Engineer: The target is a bacterial steroid delta-isomerase: MTSTRATRTCATASISVASSSTDMASRDEIVAIPDRYIAAVAAGDVDTIMSLYNDNPRVEDPIGEPAHEGVDAVRAFYTQLRDSGFKISLTRITPVCVAGGNEAAFAFRVDVDLGEMTMSMVTHDTMVFDEDGRISQMRAYADSQATPES

The starting design is a 63-residue minibinder: QPPPSSWILFVLRMMLRRVRKRKKESEGNEEMRKTYDRQEKLLLDLIEKEEKKLAELEEKKKQ

In silico complex, binder last:
């Protein structure tokens, strides 16, 4: 009775091959996206930003605030950022780490020019990509209580 | 309906909290306190301005 439940369900040579695409984004495609993203954000180039996203994106920026879901909401978010009147520049300060086949993690220093002062903060971001190499999810970790000094 | 939010407003409020903490930590250093007082005032003015923008946008959406 004991110990004979040999696993046979592994024989599933499951035929989902047709749906599993070789279109998973390559590491080279993914690793290039974060720098294109921050360049487009700094330029206020909303059309280029949206071209990096897929057709059903989700943006949590920052995590803890309401998410922006769908192309219309995501476009509105970046448009509001562009139209804010503040100069924003971003510098990637870590390598782009690609993991899980379709995810990337990295950090930016964000500099906001307020006229008499520049304010800086660091965000840690993750992106999930679909099989076409476009961003499906963007999440930003921002914590004002973290001291930059260390 | 959720209250309006803005990335800029989020950042400004985060930075205001940071400046207020630094101001408290600089007690006894007159030069640093003057700097943080100036930064605090700037941030408060910017927050008020952004809050007015968001309120105006919400009013337009209701029309």

Analyst: All structures and binding outcomes here are computed predictions, not experimental measurements.

Engineer: The first step is W7I/I8H/M15L, in the binder's first helix. W7 lies against target D61, F77, L81, I88 and V110, I8 against S84 and F86, and M15 against M119, S120 and M121. Would you expect this to loosen the binder's hold?

Analyst: No, the predicted hold is about the same, so the starting design remains the incumbent, our best so far. I7 retains only target F77 and L81, and L15 only M119. However, H8 adds L81 and a hydrogen bond to S84, while binder M14 and R18 reach the target's C-terminal tail. These gains may offset the lost packing.

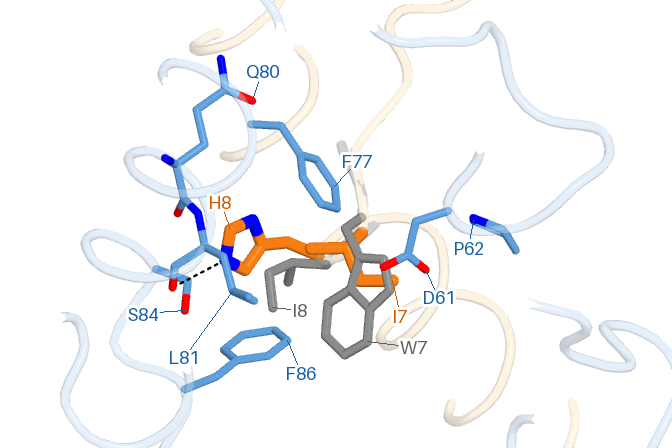
W7I and I8H are shown with old side chains in gray, new ones in orange, and target residues including F77, L81, S84 and F86 in blue. Each close-up shows one of several predicted models, with close polar atoms joined by dashes; a bond that most other predictions lack is treated as absent in the text.

Engineer: Is the binder predicted to bind better or worse after W7I/M15I/R38Y/K53Y? W7 and M15 start with the same partners. In the second helix, R38 grazes target E116, and K53 has no lasting contact.

Analyst: Worse, the predictions suggest, so the incumbent stays. No reliable bound arrangement emerges, leaving no contacts to explain why. W7I was tolerated alongside different substitutions, so it cannot simply take the blame.

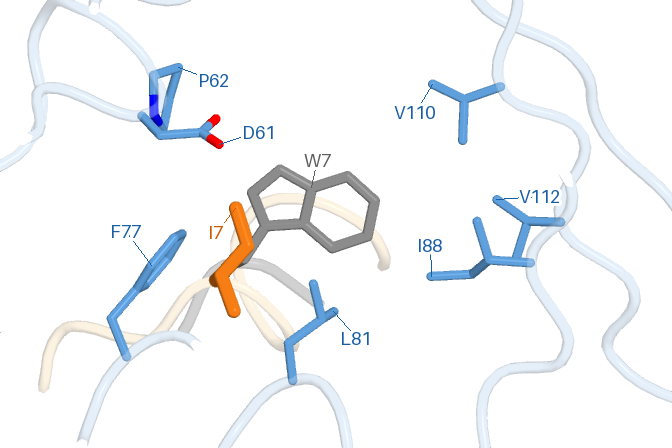
W7I is shown with target D61, F77, L81, I88 and V110.

Engineer: Binder L46, in the second helix, rests on target F86 and L114. How does L46I compare with the incumbent?

Analyst: It probably matches it in predicted binding, and is not kept. I46 holds the same partners, and binder E50 now touches F86. This hydrophobic patch seems to accept either branching pattern.

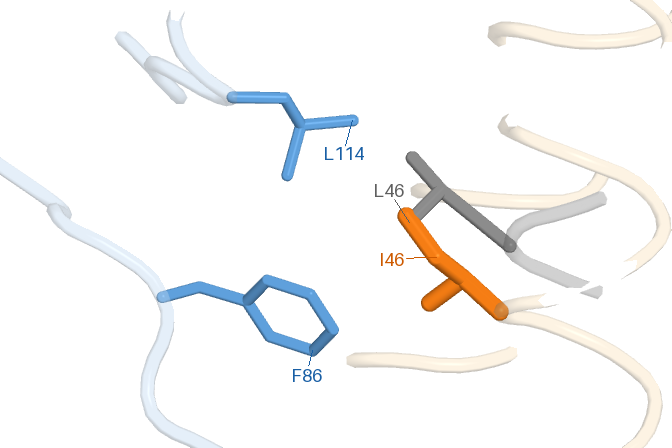
L46I is shown beside target F86 and L114.

Engineer: In the first helix, I8 touches target S84 and F86, M14 touches M121 and S144, and E25 has no regular partner. Weaker or stronger in the predictions: the binder with I8L/M14L/E25A?

Analyst: Neither, as modelled, so the starting design stands. L8 keeps target F86 but loses S84, L14 adds M119, and A25 remains unengaged. Leucine plausibly preserves the hydrophobic character of both interface positions.

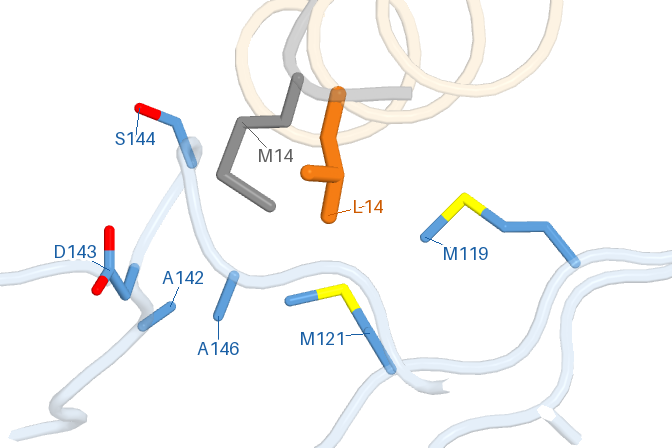
M14L is shown near target M119, M121 and S144.

Engineer: Binder M15 lies along the target strand from M119 to M121. In the second helix, L42 meets target M117, L43 brushes L114, and L46 meets F86 and L114. Does M15V/L42M/L43K/L46I impair modelled binding?

Analyst: Yes, predicted binding is impaired, and the set is dropped. The binder cannot be placed with confidence. L46I alone was tolerated, so shortening residue 15 or putting lysine near hydrophobic target residues may be responsible, though neither is isolated.

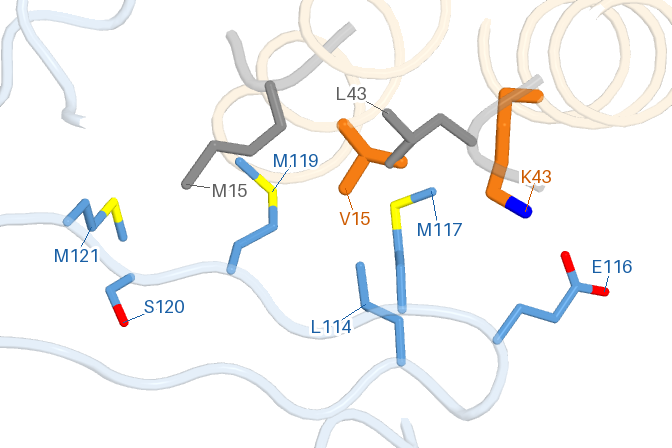
M15V and L43K are shown with target L114, M117, M119 and M121.

Engineer: Does L42R alone, replacing that second-helix leucine against target M117, weaken or strengthen the computed grip?

Analyst: It strengthens the predicted grip, and this design becomes the incumbent. R42 still leans on M117, and binder V11 gains target V112. Arginine's long carbon stem can preserve packing, while its charge may suit nearby target E116, although no salt bridge from R42 appears.

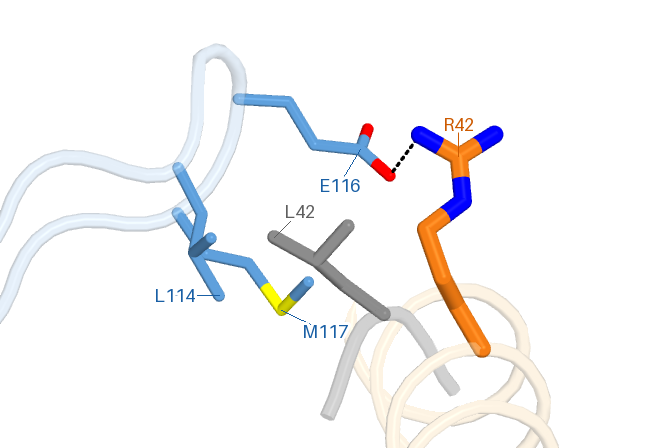
L42R is shown with target L114, E116 and M117.

Engineer: Now binder W7 touches target M121 besides its original partners, F10 touches P62, A142 and S144, and second-helix Q39 touches M117. Would you expect W7F/F10H/Q39T to loosen the hold?

Analyst: Yes, the computed hold loosens, so the incumbent stays. F7 retains only target F77 and L81, and H10 only P62, while T39 adds L114. The binder shifts, making some new contacts but losing others, including V11 against target V112. Smaller rings at 7 and 10 probably fill the site less well.

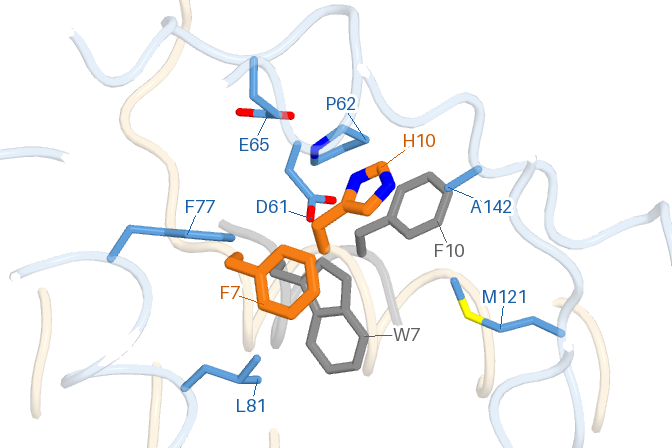
W7F and F10H are shown with target D61, P62, F77, L81 and M121.

Engineer: In the binder's opening loop, S5 has no stable partner and S6 skims target E65. M14 contacts target M119, M121 and S144, and M15 contacts L114 and M119. Would expected binding be better or worse after S5Y/S6K/M14L/M15W?

Analyst: Worse, by prediction, and none is carried forward. Y5 reaches target Q80, K6 only skims E65 and P66, L14 keeps its partners, and W15 adds M117 and T118. Binder W7 gains a hydrogen bond to D61 but loses M121, V11 loses V112, and R38 loses its salt bridge to E116. The bulky tryptophan at 15 may disturb the surrounding fit.

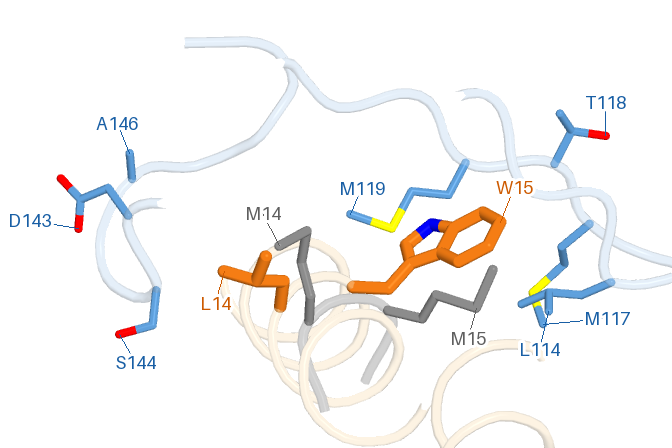
M15W and M14L are shown with target L114, M117, T118, M119 and S144.

Engineer: Evaluate M14L/M15R/V19T/Q39W against the incumbent. M14 and M15 start as just described, first-helix V19 has no persistent contact, and Q39 rests on target M117.

Analyst: As modelled, it probably outperforms the incumbent, and replaces it. L14 touches target M119 and S144. R15 lies across L114, M117 and M119 and hydrogen-bonds to the S150 backbone. W39 covers E116 and M117 and hydrogen-bonds to E116. Binder W7 gains target V112 and a hydrogen bond to D61, and F10 gains M121, though V11 and L12 leave F86. Tryptophan's broad ring and NH donor plausibly suit the E116 loop, but the credit belongs to the whole set.

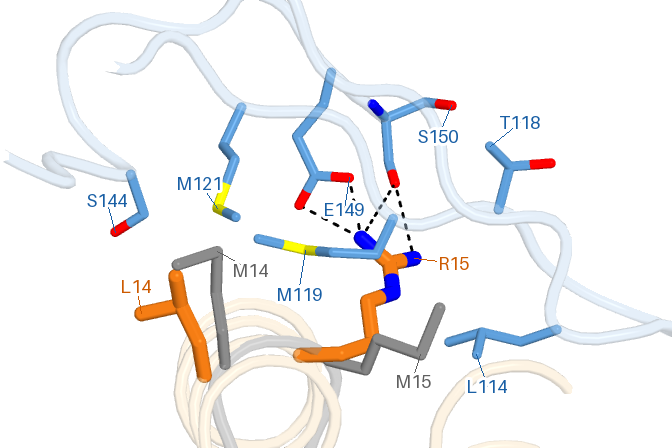
M15R and M14L are shown with target L114, M119, S144 and S150.

Engineer: Binder F10 now sits against target P62, M121 and A142, W39 engages E116 and M117, and first-helix K21 has no steady partner. Is computed binding weaker or stronger with F10L/K21M/W39Y?

Analyst: Much weaker in the predictions, so the incumbent stands. There is no trustworthy bound structure to inspect. Losing the aromatic ring at 10 or the larger ring system at 39 could be costly, but this step cannot separate them.

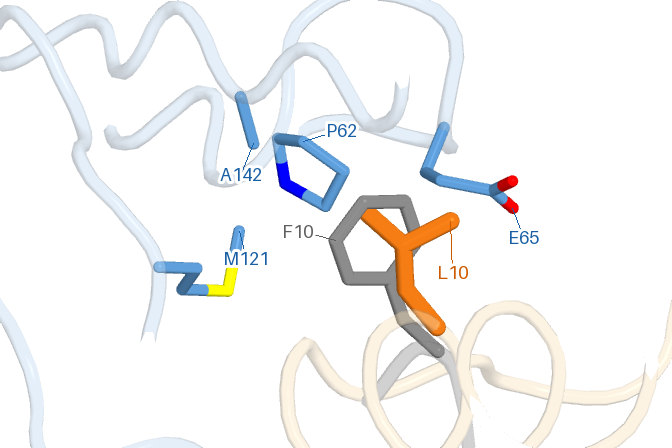
F10L is shown with target P62, E65, M121 and A142.

Engineer: R22, in the first helix, hydrogen-bonds to the backbone of target E149. Is R22A expected to impair binding?

Analyst: No, it improves predicted binding and joins the incumbent. A22 has no lasting target contact, and binder R15 also loses its bond to S150. The contacts do not explain the gain, though they suggest these bonds to the target's very end are dispensable.

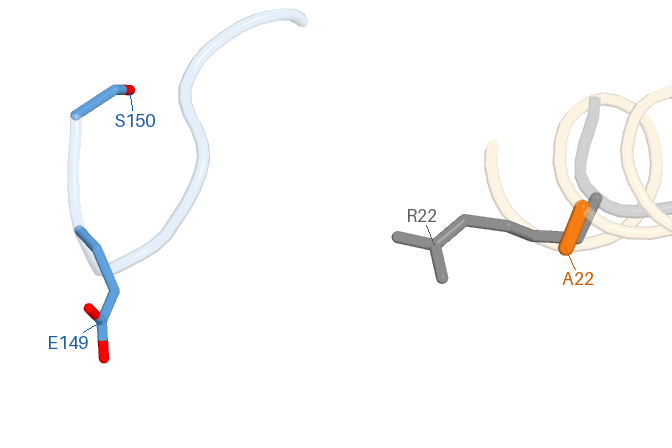
R22A is shown with target E149 and S150.

Engineer: D37, in the second helix, does not consistently touch the target. Does D37T weaken or strengthen the predicted grip?

Analyst: Neither, the modelled grip is essentially unchanged, and the substitution is not adopted here. T37 also stays off the target, and binder R38 stops packing against E116 at no evident cost.

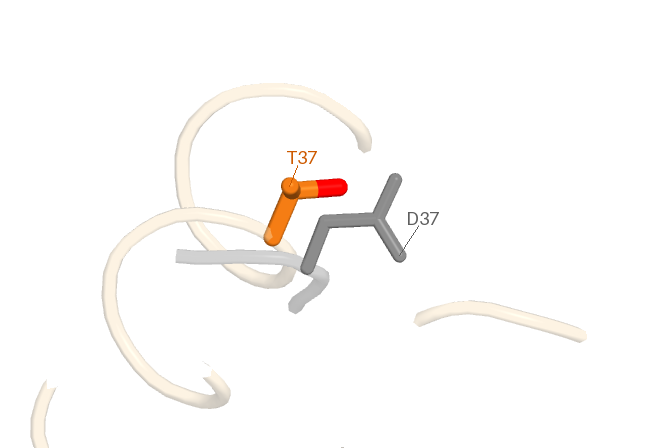
D37T is shown with no target residue close enough to draw.

Engineer: A55, further along that helix, also lacks a target partner. Would you expect A55Y to loosen the hold?

Analyst: No, the expected hold is unchanged, as is the incumbent. Y55 finds no partner either, so its ring presumably adds nothing to the interface.

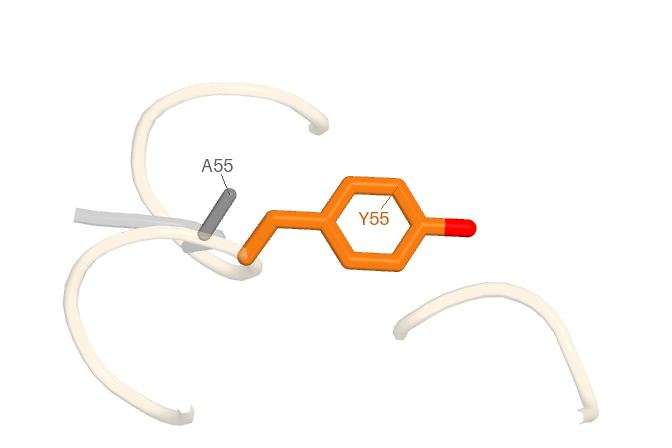
A55Y is shown without target residues, none being near enough.

Engineer: P3, in the binder's opening loop, makes no regular target contact. Is modelled binding better or worse after P3K?

Analyst: Neither, predicted binding is similar, so P3 stays. K3 remains unengaged, and R38 again loses its packing against target E116. Proline's rigidity seems unnecessary here.

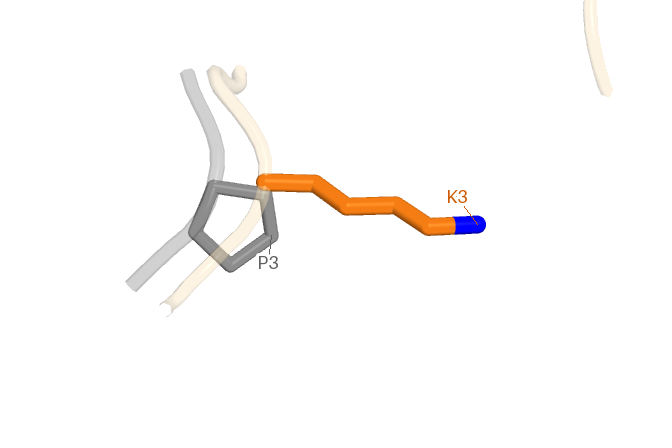
P3K is shown with no target residue in range.

Engineer: Binder R15 now rests on target L114 and M119 and hydrogen-bonds to the T118 backbone. How does R15E compare with the incumbent?

Analyst: By prediction it probably matches it, and R15 is retained. E15 keeps only M119. Binder K21 gains target T147, while R18 loses packing against M119 and R38 against E116. Tolerance of a charge reversal suggests that positive charge is not essential at 15, where a flexible stem reaching M119 may suffice.

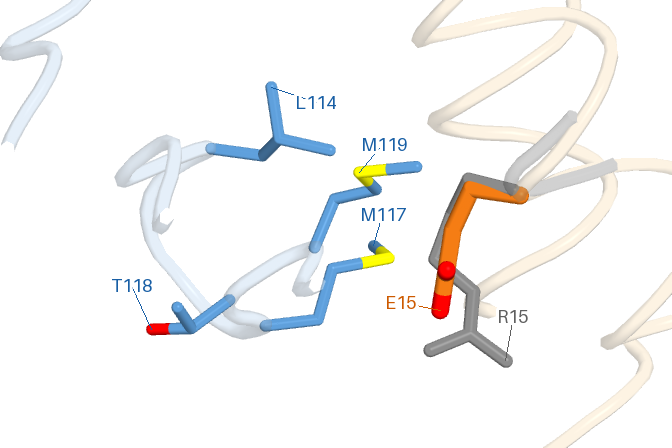
R15E is shown with target L114, M117, T118 and M119.

Engineer: In the second helix, L54 just brushes target Q80, while D37 and K60 have no stable target contacts. Is predicted binding weaker or stronger with D37T/L54Q/K60A?

Analyst: Stronger, as computed, and all three enter the incumbent. Q54 hydrogen-bonds to Q80, while T37 and A60 stay off the target. Pairing two amides is a plausible reason, especially as D37T alone was neutral, but K60A may contribute.

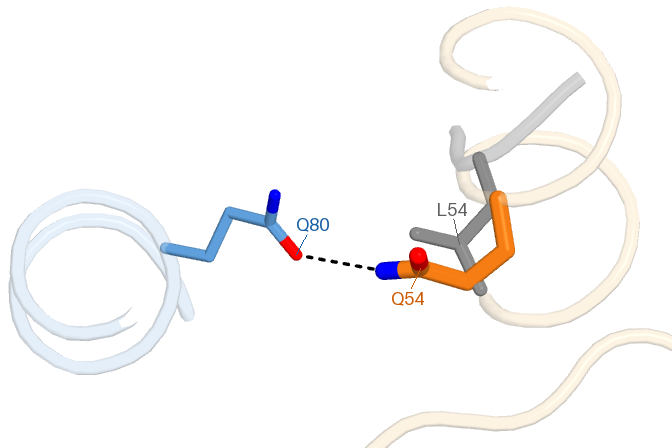
L54Q is shown beside target Q80.

Engineer: Binder F10 contacts target P62, M121, A142 and S144, and R15 contacts L114, T118 and M119. R38 forms a salt bridge with E116, and L43 rests on M117. Does F10I/R15A/R38N/L43M impair computed binding?

Analyst: Yes, predicted binding is severely impaired, and the set is rejected. No dependable placement emerges. Removing the ring at 10, the long side chain at 15 and the charge at 38 could each hurt, although F10 is the residue replaced in both large declines.

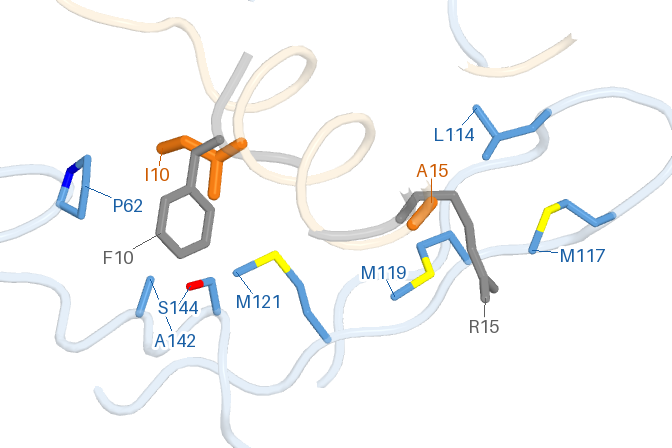
F10I and R15A are shown with target P62, L114, M119, M121 and A142.

Engineer: Which design is best overall?

Analyst: The one carrying M14L/M15R/V19T/R22A/D37T/Q39W/L42R/L54Q/K60A. It is predicted to bind far better than the start, with a confidently modelled interface.

Its sequence is: QPPPSSWILFVLRLRLRRTRKAKKESEGNEEMRKTYTRWEKRLLDLIEKEEKKQAELEEAKKQ

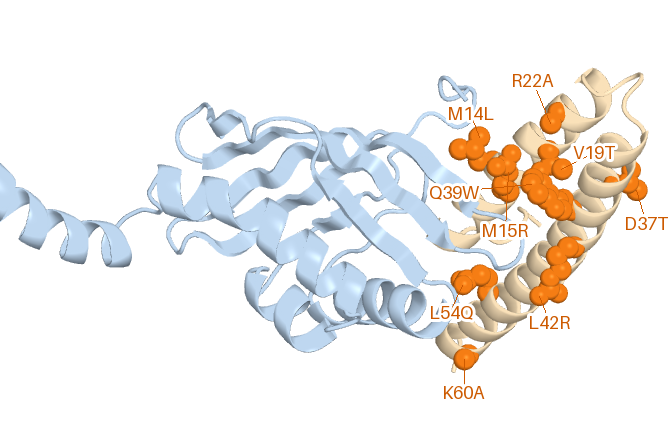
The final complex is shown with the target in pale blue, the binder in pale orange, and side chains that differ from the start as orange spheres.

Engineer: What does this target want from a binder?

Analyst: The predictions favor a first helix with an aromatic, hydrophobic face. Binder W7 sits among target F77, L81, I88, V110, V112 and M121 and hydrogen-bonds to D61, while F10 covers P62, M121, A142 and S144. Aliphatic side chains at binder positions 8, 11, 12 and 14 complete that face. R15 and R18 lay their stems on target M119 and hydrogen-bond to the neighboring backbone, though glutamate also serves at 15.

On the second helix, they favor arginine at 42 and, less certainly, R38 and W39, combining carbon surface with polar groups around target E116 and M117. Leucine or isoleucine at 46 suits target F86, and glutamine at 54 pairs with Q80. Back on the first helix, alanine at 22 is preferred to an arginine reaching the target's tail.

Above all, they argue against replacing F10, since every set that does so fares worse, though none changes it alone. Shrinking W7, or placing valine, isoleucine, alanine or tryptophan at 15, also looks risky, again only on the evidence of combined substitutions.